User: How does an antibody grip a surface where small nonpolar patches lie among charged side chains and exposed loop backbone? My target is a DUF3024 domain-containing protein from Lewinellaceae, and my binder is an Fv.

Target: MDNIKEYLDQYVQSIRPPAEIRPNLDINYSIENHSVYINEVRPRDYGNLADYRSYPNVKFTYVKSRNIWKIYWMRADLKWHAYTPAKEVNTIEDAIKVYDADEYGCFKG

Starting Fv: VH: EVQLVQSGGGLVQPGRSLRLSCTASGFYFFRVKISWVRQAPGKGLEWVGFIRRRVLNYTTEYAASVKGRFTISRDDSKSIAYLQMNSLKTEDTAVYYCTRPKDFSWYWGQGTLVTVSS VL: DVVMTQSPLSLPVTPGEPASISCRSSQSLLDKDNAQALDWYLQKPGQSPQLLIYLASDRYSGVPDRFSGSGSGTDFTLKISRVEAEDVGVYYCMQTVDTTSYTFGPGTKVDIK

Here is the predicted structure of the unmutated complex.
Amino acid sequence: MDNIKEYLDQYVQSIRPPAEIRPNLDINYSIENHSVYINEVRPRDYGNLADYRSYPNVKFTYVKSRNIWKIYWMRADLKWHAYTPAKEVNTIEDAIKVYDADEYGCFKG
Amino acid sequence: EVQLVQSGGGLVQPGRSLRLSCTASGFYFFRVKISWVRQAPGKGLEWVGFIRRRVLNYTTEYAASVKGRFTISRDDSKSIAYLQMNSLKTEDTAVYYCTRPKDFSWYWGQGTLVTVSS
Amino acid sequence: DVVMTQSPLSLPVTPGEPASISCRSSQSLLDKDNAQALDWYLQKPGQSPQLLIYLASDRYSGVPDRFSGSGSGTDFTLKISRVEAEDVGVYYCMQTVDTTSYTFGPGTKVDIK
Repeated sequence: MDNIKEYLDQYVQSIRPPAEIRPNLDINYSIENHSVYINEVRPRDYGNLADYRSYPNVKFTYVKSRNIWKIYWMRADLKWHAYTPAKEVNTIEDAIKVYDADEYGCFKG
Repeated sequence: EVQLVQSGGGLVQPGRSLRLSCTASGFYFFRVKISWVRQAPGKGLEWVGFIRRRVLNYTTEYAASVKGRFTISRDDSKSIAYLQMNSLKTEDTAVYYCTRPKDFSWYWGQGTLVTVSS
Repeated sequence: DVVMTQSPLSLPVTPGEPASISCRSSQSLLDKDNAQALDWYLQKPGQSPQLLIYLASDRYSGVPDRFSGSGSGTDFTLKISRVEAEDVGVYYCMQTVDTTSYTFGPGTKVDIK
């Protein structure tokens, strides 16, 4: 967890939508306990700029005892499921590469 | 209500060109890879190529059978993907589908028939 | 390019019977993340292809449990435990191990005999 915030800041800034889209869709990240989330930030109702919600696209969970990261995705049942194409990776950079590639269309709508 | 609505197509002579369009709705187009697949009459599916999303600089990949003749492009402001087909051959006769990945599956357009014949 | 083959190419069936379709690849479909990058699709008459199985053995949401996939490396099998009339169509395997070039198998036509 130590210096990953600088990496995440740079990455998330690089994938933010064009400025004209941001009122209706933006991207951030959050860290809670041992997990990193990449989130969509958008109005609950399109165009209603008074009621924003954060919707996590992916969860990366650090397992200290094994020094690895687990990758989860949100399915239609609104539960976190292991991301079977790459359940575990060694680094946060590798986790971000998996999210960024999104080979199976699981993370980005 | 993800939708991919295709247009273009028709009858053209060998050696000529044609551009197919694929208009997307129901998702944020700019962050999704778009692929083209074709199916010749009575034949199986053949991957044609794809175009990567904006943050990957719209890079493209093509099947060997079409490389150098076909060009995939996109206009994210209009949510449209294009397949420019040049130097068409009779073996390019097929129904062409645009597709996107979603939850381990693919959403498919309705298909557009291209007939290359003298 | 990864070459995909299927056997049989035509499979007449009687409703209620099991069916089995083989798919082989010219190279291993085990990707760098230890997943078998092999999918199965069904194209019903007049429709676009629909996903049945992904990653060789994972059933897509809403697909009946009579469909199952197995295999690894270069050899894969799709099984239908009890064929129903609505299962008619062409079954394709597709490799996704090469993220720069996807390839389909030639298809297996399943039809009522």

Reply: It has to cover those patches while compensating any polar groups it strips of water. The structures and binding changes here all come from computation, not measurement. H: and L: mark heavy and light chain residues, target residues have no prefix, and numbering is sequential along each chain. Each variant is compared with the parent sequence, the best design so far.

User: Is the effect of L:D31→N/L:D33→Y on affinity positive, negative, or null?

Reply: Strongly positive in the prediction, and this variant becomes the parent sequence. In CDR-L1, L:D31 has no steady contact, whereas L:N31 hydrogen-bonds to the P85 backbone. L:Y33 keeps the aspartate's contact with A86 and also reaches V89 and V98. Shedding two negative charges near E88 may help too, but neither mutation can be credited alone.

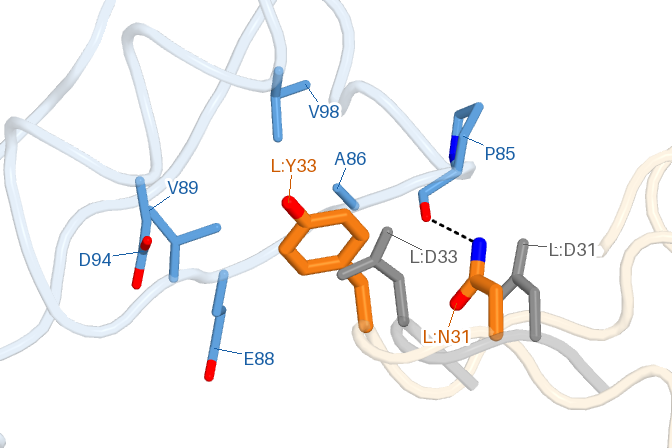
L:D31→N/L:D33→Y near P85, A86, V89 and V98, with old side chains gray, new ones orange and target residues blue. Throughout, dashed lines are the polar contacts of just the one model drawn; the text follows the consensus of the predictions, so the two can differ.

User: Evaluate L:Y33→H: better binder, worse binder, or equivalent?

Reply: Equivalent, as predicted, so tyrosine stays. Histidine still meets A86 but gives up V89 and V98, which suggests that those two nonpolar contacts contribute little.

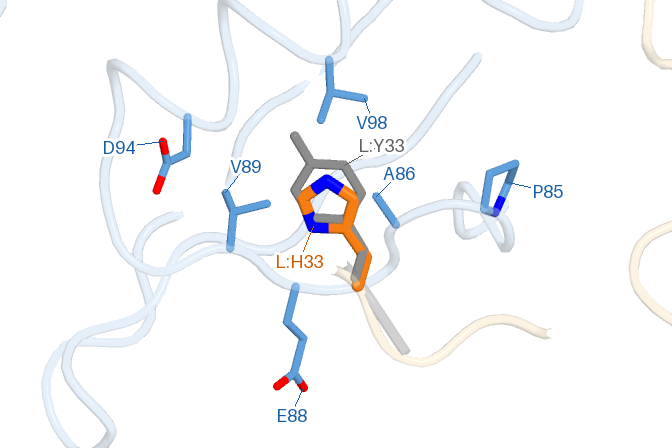
L:Y33→H with A86, V89 and V98.

User: After L:L55→D, how well does this binder bind?

Reply: Probably far less well than before, and the mutation is dropped. In CDR-L2, L:L55 rests against T84 and P85, while the variant cannot be reliably placed on the target. A carboxylate is presumably costly to bury against a proline ring.

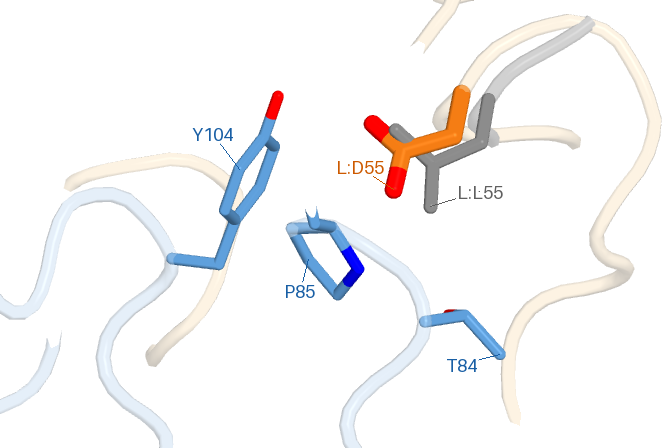
L:L55→D laid onto the parent's pose, beside T84, P85 and Y104.

User: Is it true that H:R31→Q would leave binding to the target unaffected?

Reply: No, predicted binding rises, and the mutation is carried forward. In CDR-H1, arginine forms a salt bridge with E40 but lies against the positive K108. Glutamine loses the bridge, keeps K108, and touches G109, hydrogen-bonding to its backbone, while H:R100 and H:K102 lose their G109 contacts. A neutral side chain may be a better neighbor for K108.

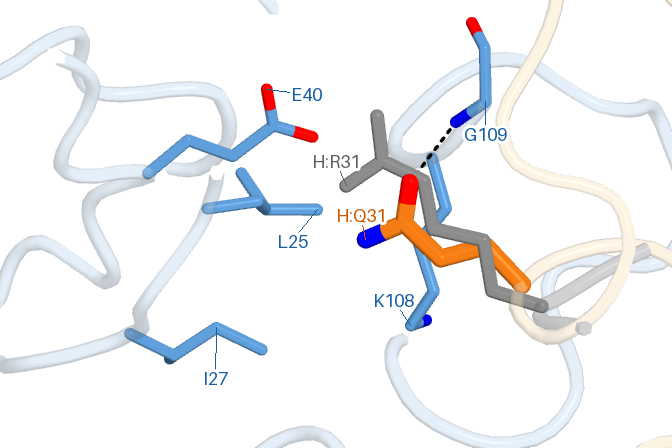
H:R31→Q with E40, K108 and G109.

User: Is the effect of H:F30→M/H:Q31→F positive, negative, or null?

Reply: Roughly null in the prediction, so the parent sequence stands. H:M30 keeps P17 and I21 but loses L25. H:F31 gives up G109 and lies against L25, I27, E40 and K108, while H:Y28 gains R42. The added packing may offset the lost hydrogen bond.

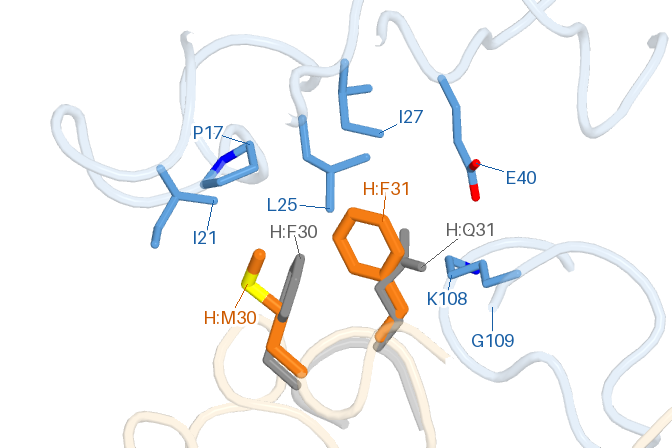
H:F30→M/H:Q31→F among P17, I21, L25, I27 and K108.

User: Evaluate H:Y28→I/H:Q31→G: better, worse, or equivalent?

Reply: A worse binder by prediction, and it is not kept. H:Y28 touches I21 and L25 and hydrogen-bonds to the N24 backbone, while isoleucine retains only L25. H:G31 loses G109 and merely grazes K108. Although H:R53 gains packing against D100, the thinner CDR-H1 contact probably outweighs it, and either mutation could be responsible.

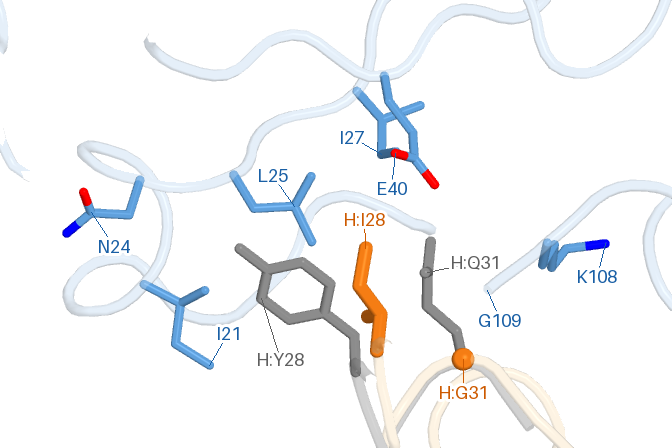
H:Y28→I/H:Q31→G with I21, N24, L25, K108 and G109.

User: After H:P101→S/L:Y102→N, how well does it bind?

Reply: Less well than before, the prediction says, so neither is retained. In CDR-H3, serine keeps the proline's contact with Y104 but loses G105. In CDR-L3, the shorter asparagine loses the tyrosine's hydrogen bond to E103. A bond from H:K102 to the G109 backbone also disappears, and these losses cannot be weighed separately.

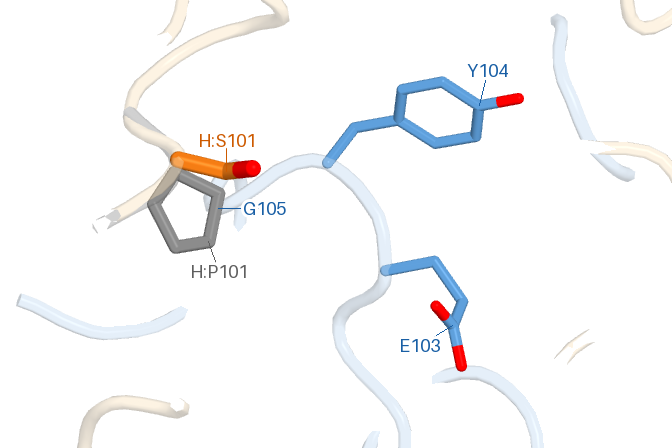
H:P101→S beside E103, Y104 and G105.

User: Is it true that H:R53→S/L:T100→S would leave binding unaffected?

Reply: No, binding is expected to rise, and this becomes the parent sequence. In CDR-H2, H:R53 forms a salt bridge with D100 and hydrogen-bonds to its backbone, but also presses against the like-charged K108. Serine only brushes D100. H:V55 gains contact with D100, and L:Y102 loses its bond to E103. Relief of repulsion is plausible, though L:T100→S may contribute despite having no steady target contact before or after.

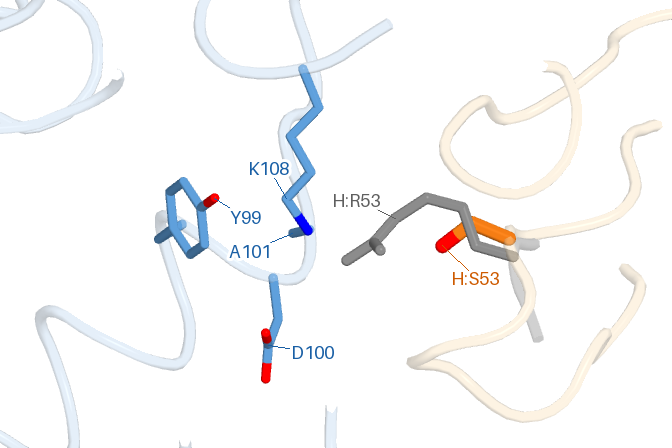
H:R53→S near D100 and K108.

User: Is the effect of H:K102→F positive, negative, or null?

Reply: Strongly negative, as computed, so lysine stays. This CDR-H3 lysine only skims Y104, G105 and G109. Phenylalanine settles against Y104 and the binder shifts, with CDR-H1 losing contacts at P17, I21 and L25 and gaining R42 and Y55. The lysine's faint contacts do not explain so large a loss.

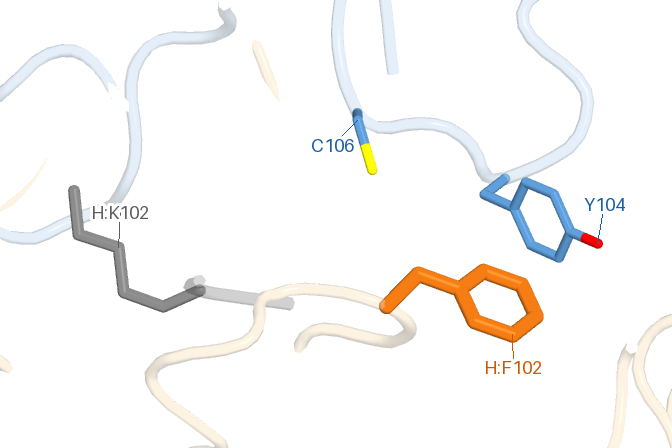
H:K102→F near Y104 and C106, with the parent laid onto the new pose.

User: Evaluate L:A35→W: better, worse, or equivalent?

Reply: A far worse binder in the prediction, and it is discarded. The methyl group of L:A35, in CDR-L1, sits against P85. With tryptophan no dependable binding arrangement emerges, suggesting that there is no room for an indole.

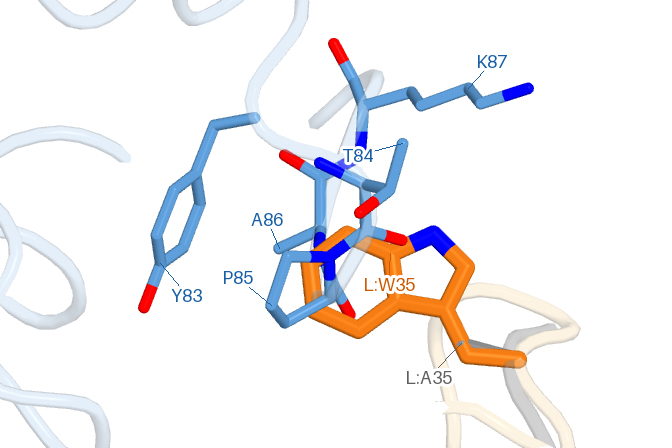
L:A35→W laid onto the parent's pose, beside T84, P85 and A86.

User: After H:F104→M/L:A35→V, how well does it bind?

Reply: Far less well, by prediction, so the parent sequence stands. In CDR-H3, H:F104 nestles among W73, P85, Y104 and C106 and shares a backbone hydrogen bond with Y104. Methionine gains Y83 but loses both interactions with Y104. L:V35 still touches P85, yet the binder shifts, moving CDR-H1 toward R42 and Y55. Losing the flat ring, crowding P85, or both could be the cause.

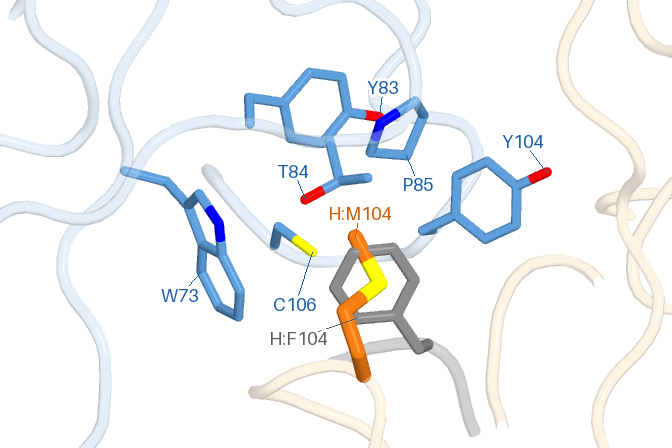
H:F104→M among W73, Y83, P85, Y104 and C106.

User: Is it true that H:Q31→M/L:T96→S would leave binding unaffected?

Reply: Yes, predicted binding is essentially unaffected, and the parent sequence is kept. Methionine still meets K108 and G109, trading the hydrogen bond for contact with L25 and I27. In CDR-L3, serine preserves threonine's hydroxyl and the hydrogen bond to Y104, so the methyl group seems dispensable.

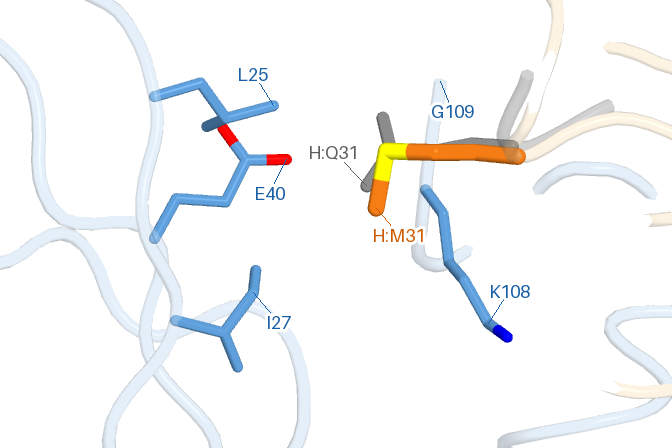
H:Q31→M with L25, I27, K108 and G109.

User: Is the effect of H:P101→K positive, negative, or null?

Reply: About null, as modelled, so proline stays. Lysine holds Y104 but loses G105, and H:Y28 slips off I21. Neither the proline ring nor its G105 contact appears essential.

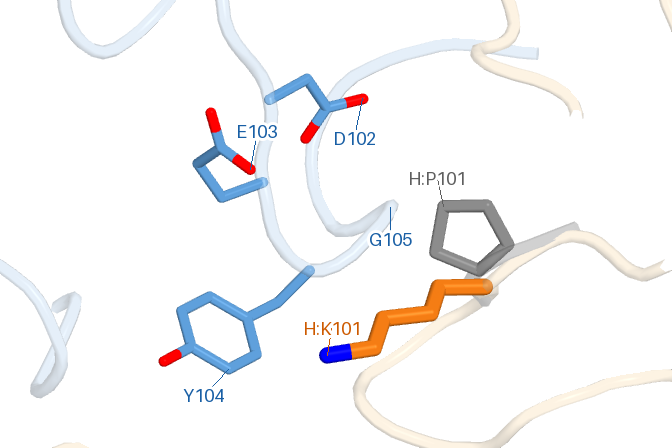
H:P101→K beside D102, E103, Y104 and G105.

User: Evaluate H:S53→A/L:A35→L: better, worse, or equivalent?

Reply: Predicted to be far worse, and it is set aside. In the parent sequence, H:S53 grazes D100 and L:A35 meets P85, but the variant's placement is too uncertain to assign contacts. Crowding by leucine would fit the tryptophan result, although the lost serine hydroxyl may also matter.

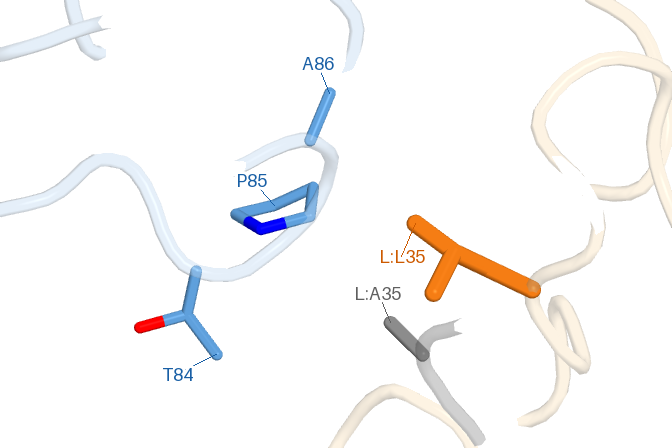
L:A35→L with T84, P85 and A86.

User: After H:R54→E/H:D103→V, how well does it bind?

Reply: It is expected to bind far less well, and neither mutation is kept. In CDR-H2, H:R54 hydrogen-bonds to the R16 backbone and lies against P18. In a shifted pose, glutamate instead touches L25 and forms a salt bridge with R42. H:D103 meets W73 and pairs its backbone with those of Y104 and G105, whereas valine only rests against Y104. CDR-H1 is displaced too. Either mutation may remove an anchor that the new salt bridge cannot replace.

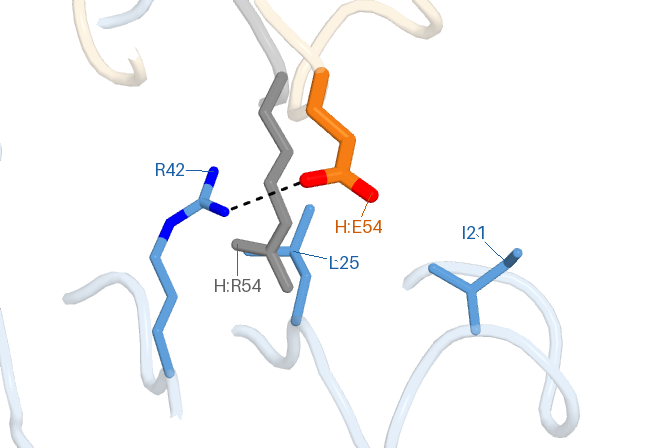
H:R54→E near I21, L25 and R42, with the parent laid onto the new pose.

User: Is it true that H:P101→R would leave binding unaffected?

Reply: Yes, essentially unaffected in the prediction, and proline remains. Like lysine, arginine keeps Y104 and loses G105. It forms no salt bridge with nearby D102 or E103, which may be why the added charge brings no benefit.

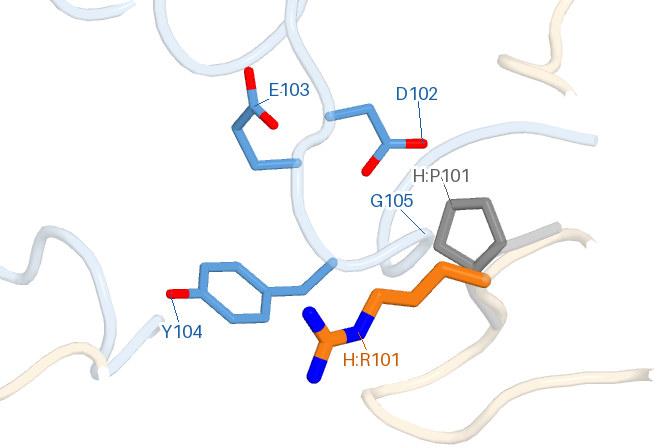
H:P101→R beside D102, E103, Y104 and G105.

User: Is the effect of H:V55→F/H:F104→V positive, negative, or null?

Reply: Strongly negative by prediction, so the parent sequence stands. In CDR-H2, H:F55 keeps D100 but exchanges I15 for Y11 and I96. H:V104 still touches Y104 but loses the backbone bond, along with W73, P85 and C106. The binder shifts, and CDR-H1 loses contacts at I21 and L25. Valine is plausibly too small to replace the ring, though added bulk in CDR-H2 could contribute.

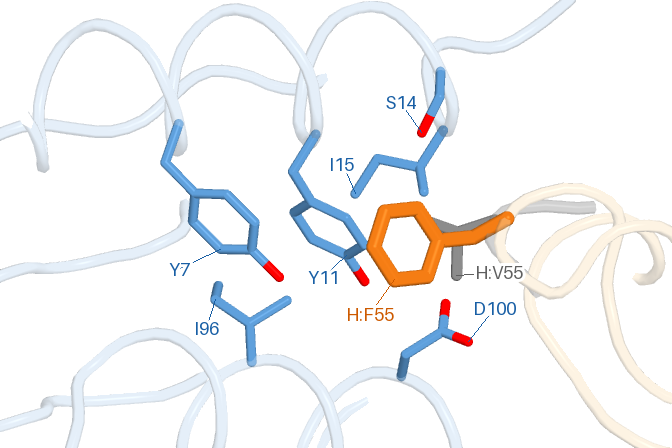
H:V55→F near Y11, I15, I96 and D100, with the parent laid onto the new pose.

User: Which design ranks highest overall?

Reply: The one carrying H:R31→Q/H:R53→S/L:D31→N/L:D33→Y/L:T100→S. It is predicted to bind far better than the start, with a confidently modelled interface.

Its sequence: VH: EVQLVQSGGGLVQPGRSLRLSCTASGFYFFQVKISWVRQAPGKGLEWVGFIRSRVLNYTTEYAASVKGRFTISRDDSKSIAYLQMNSLKTEDTAVYYCTRPKDFSWYWGQGTLVTVSS VL: DVVMTQSPLSLPVTPGEPASISCRSSQSLLNKYNAQALDWYLQKPGQSPQLLIYLASDRYSGVPDRFSGSGSGTDFTLKISRVEAEDVGVYYCMQTVDTSSYTFGPGTKVDIK

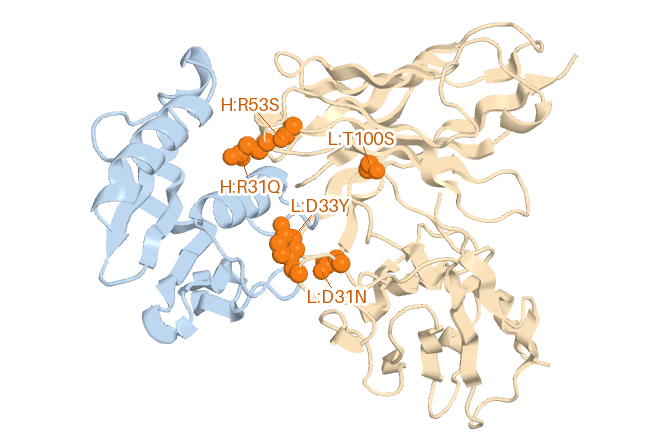
The whole final complex, with the target pale blue, the binder pale orange and side chains that differ from the start as orange spheres.

User: What does this target want from a binder?

Reply: The predictions favor a CDR-H3 whose H:D103 and H:F104 pair with the target backbone around Y104, with an aromatic ring among W73, P85 and C106, although both positions change only alongside others. Beside P85, they favor a small L:A35 and a nonpolar L:L55, plus the neutral pair L:N31 and L:Y33, where histidine can replace the tyrosine.

On the other flank, the preferred design lays the rings of H:Y28 and H:F30 over I21 and L25, bonds H:R54 to the R16 backbone, and sets H:V55 against I15. H:K33 supplies a positive charge for E103, and L:T96 a hydrogen bond for Y104. Near K108, neutral residues such as H:Q31 and H:S53 are favored even at the cost of salt bridges, while H:P101 tolerates long basic replacements.

The predictions argue against bulk at L:A35, a carboxylate at L:L55, phenylalanine at H:K102 and positive charge pressed against K108. New contacts are no reason to accept a shifted pose, since every variant that shifts is predicted to bind far worse.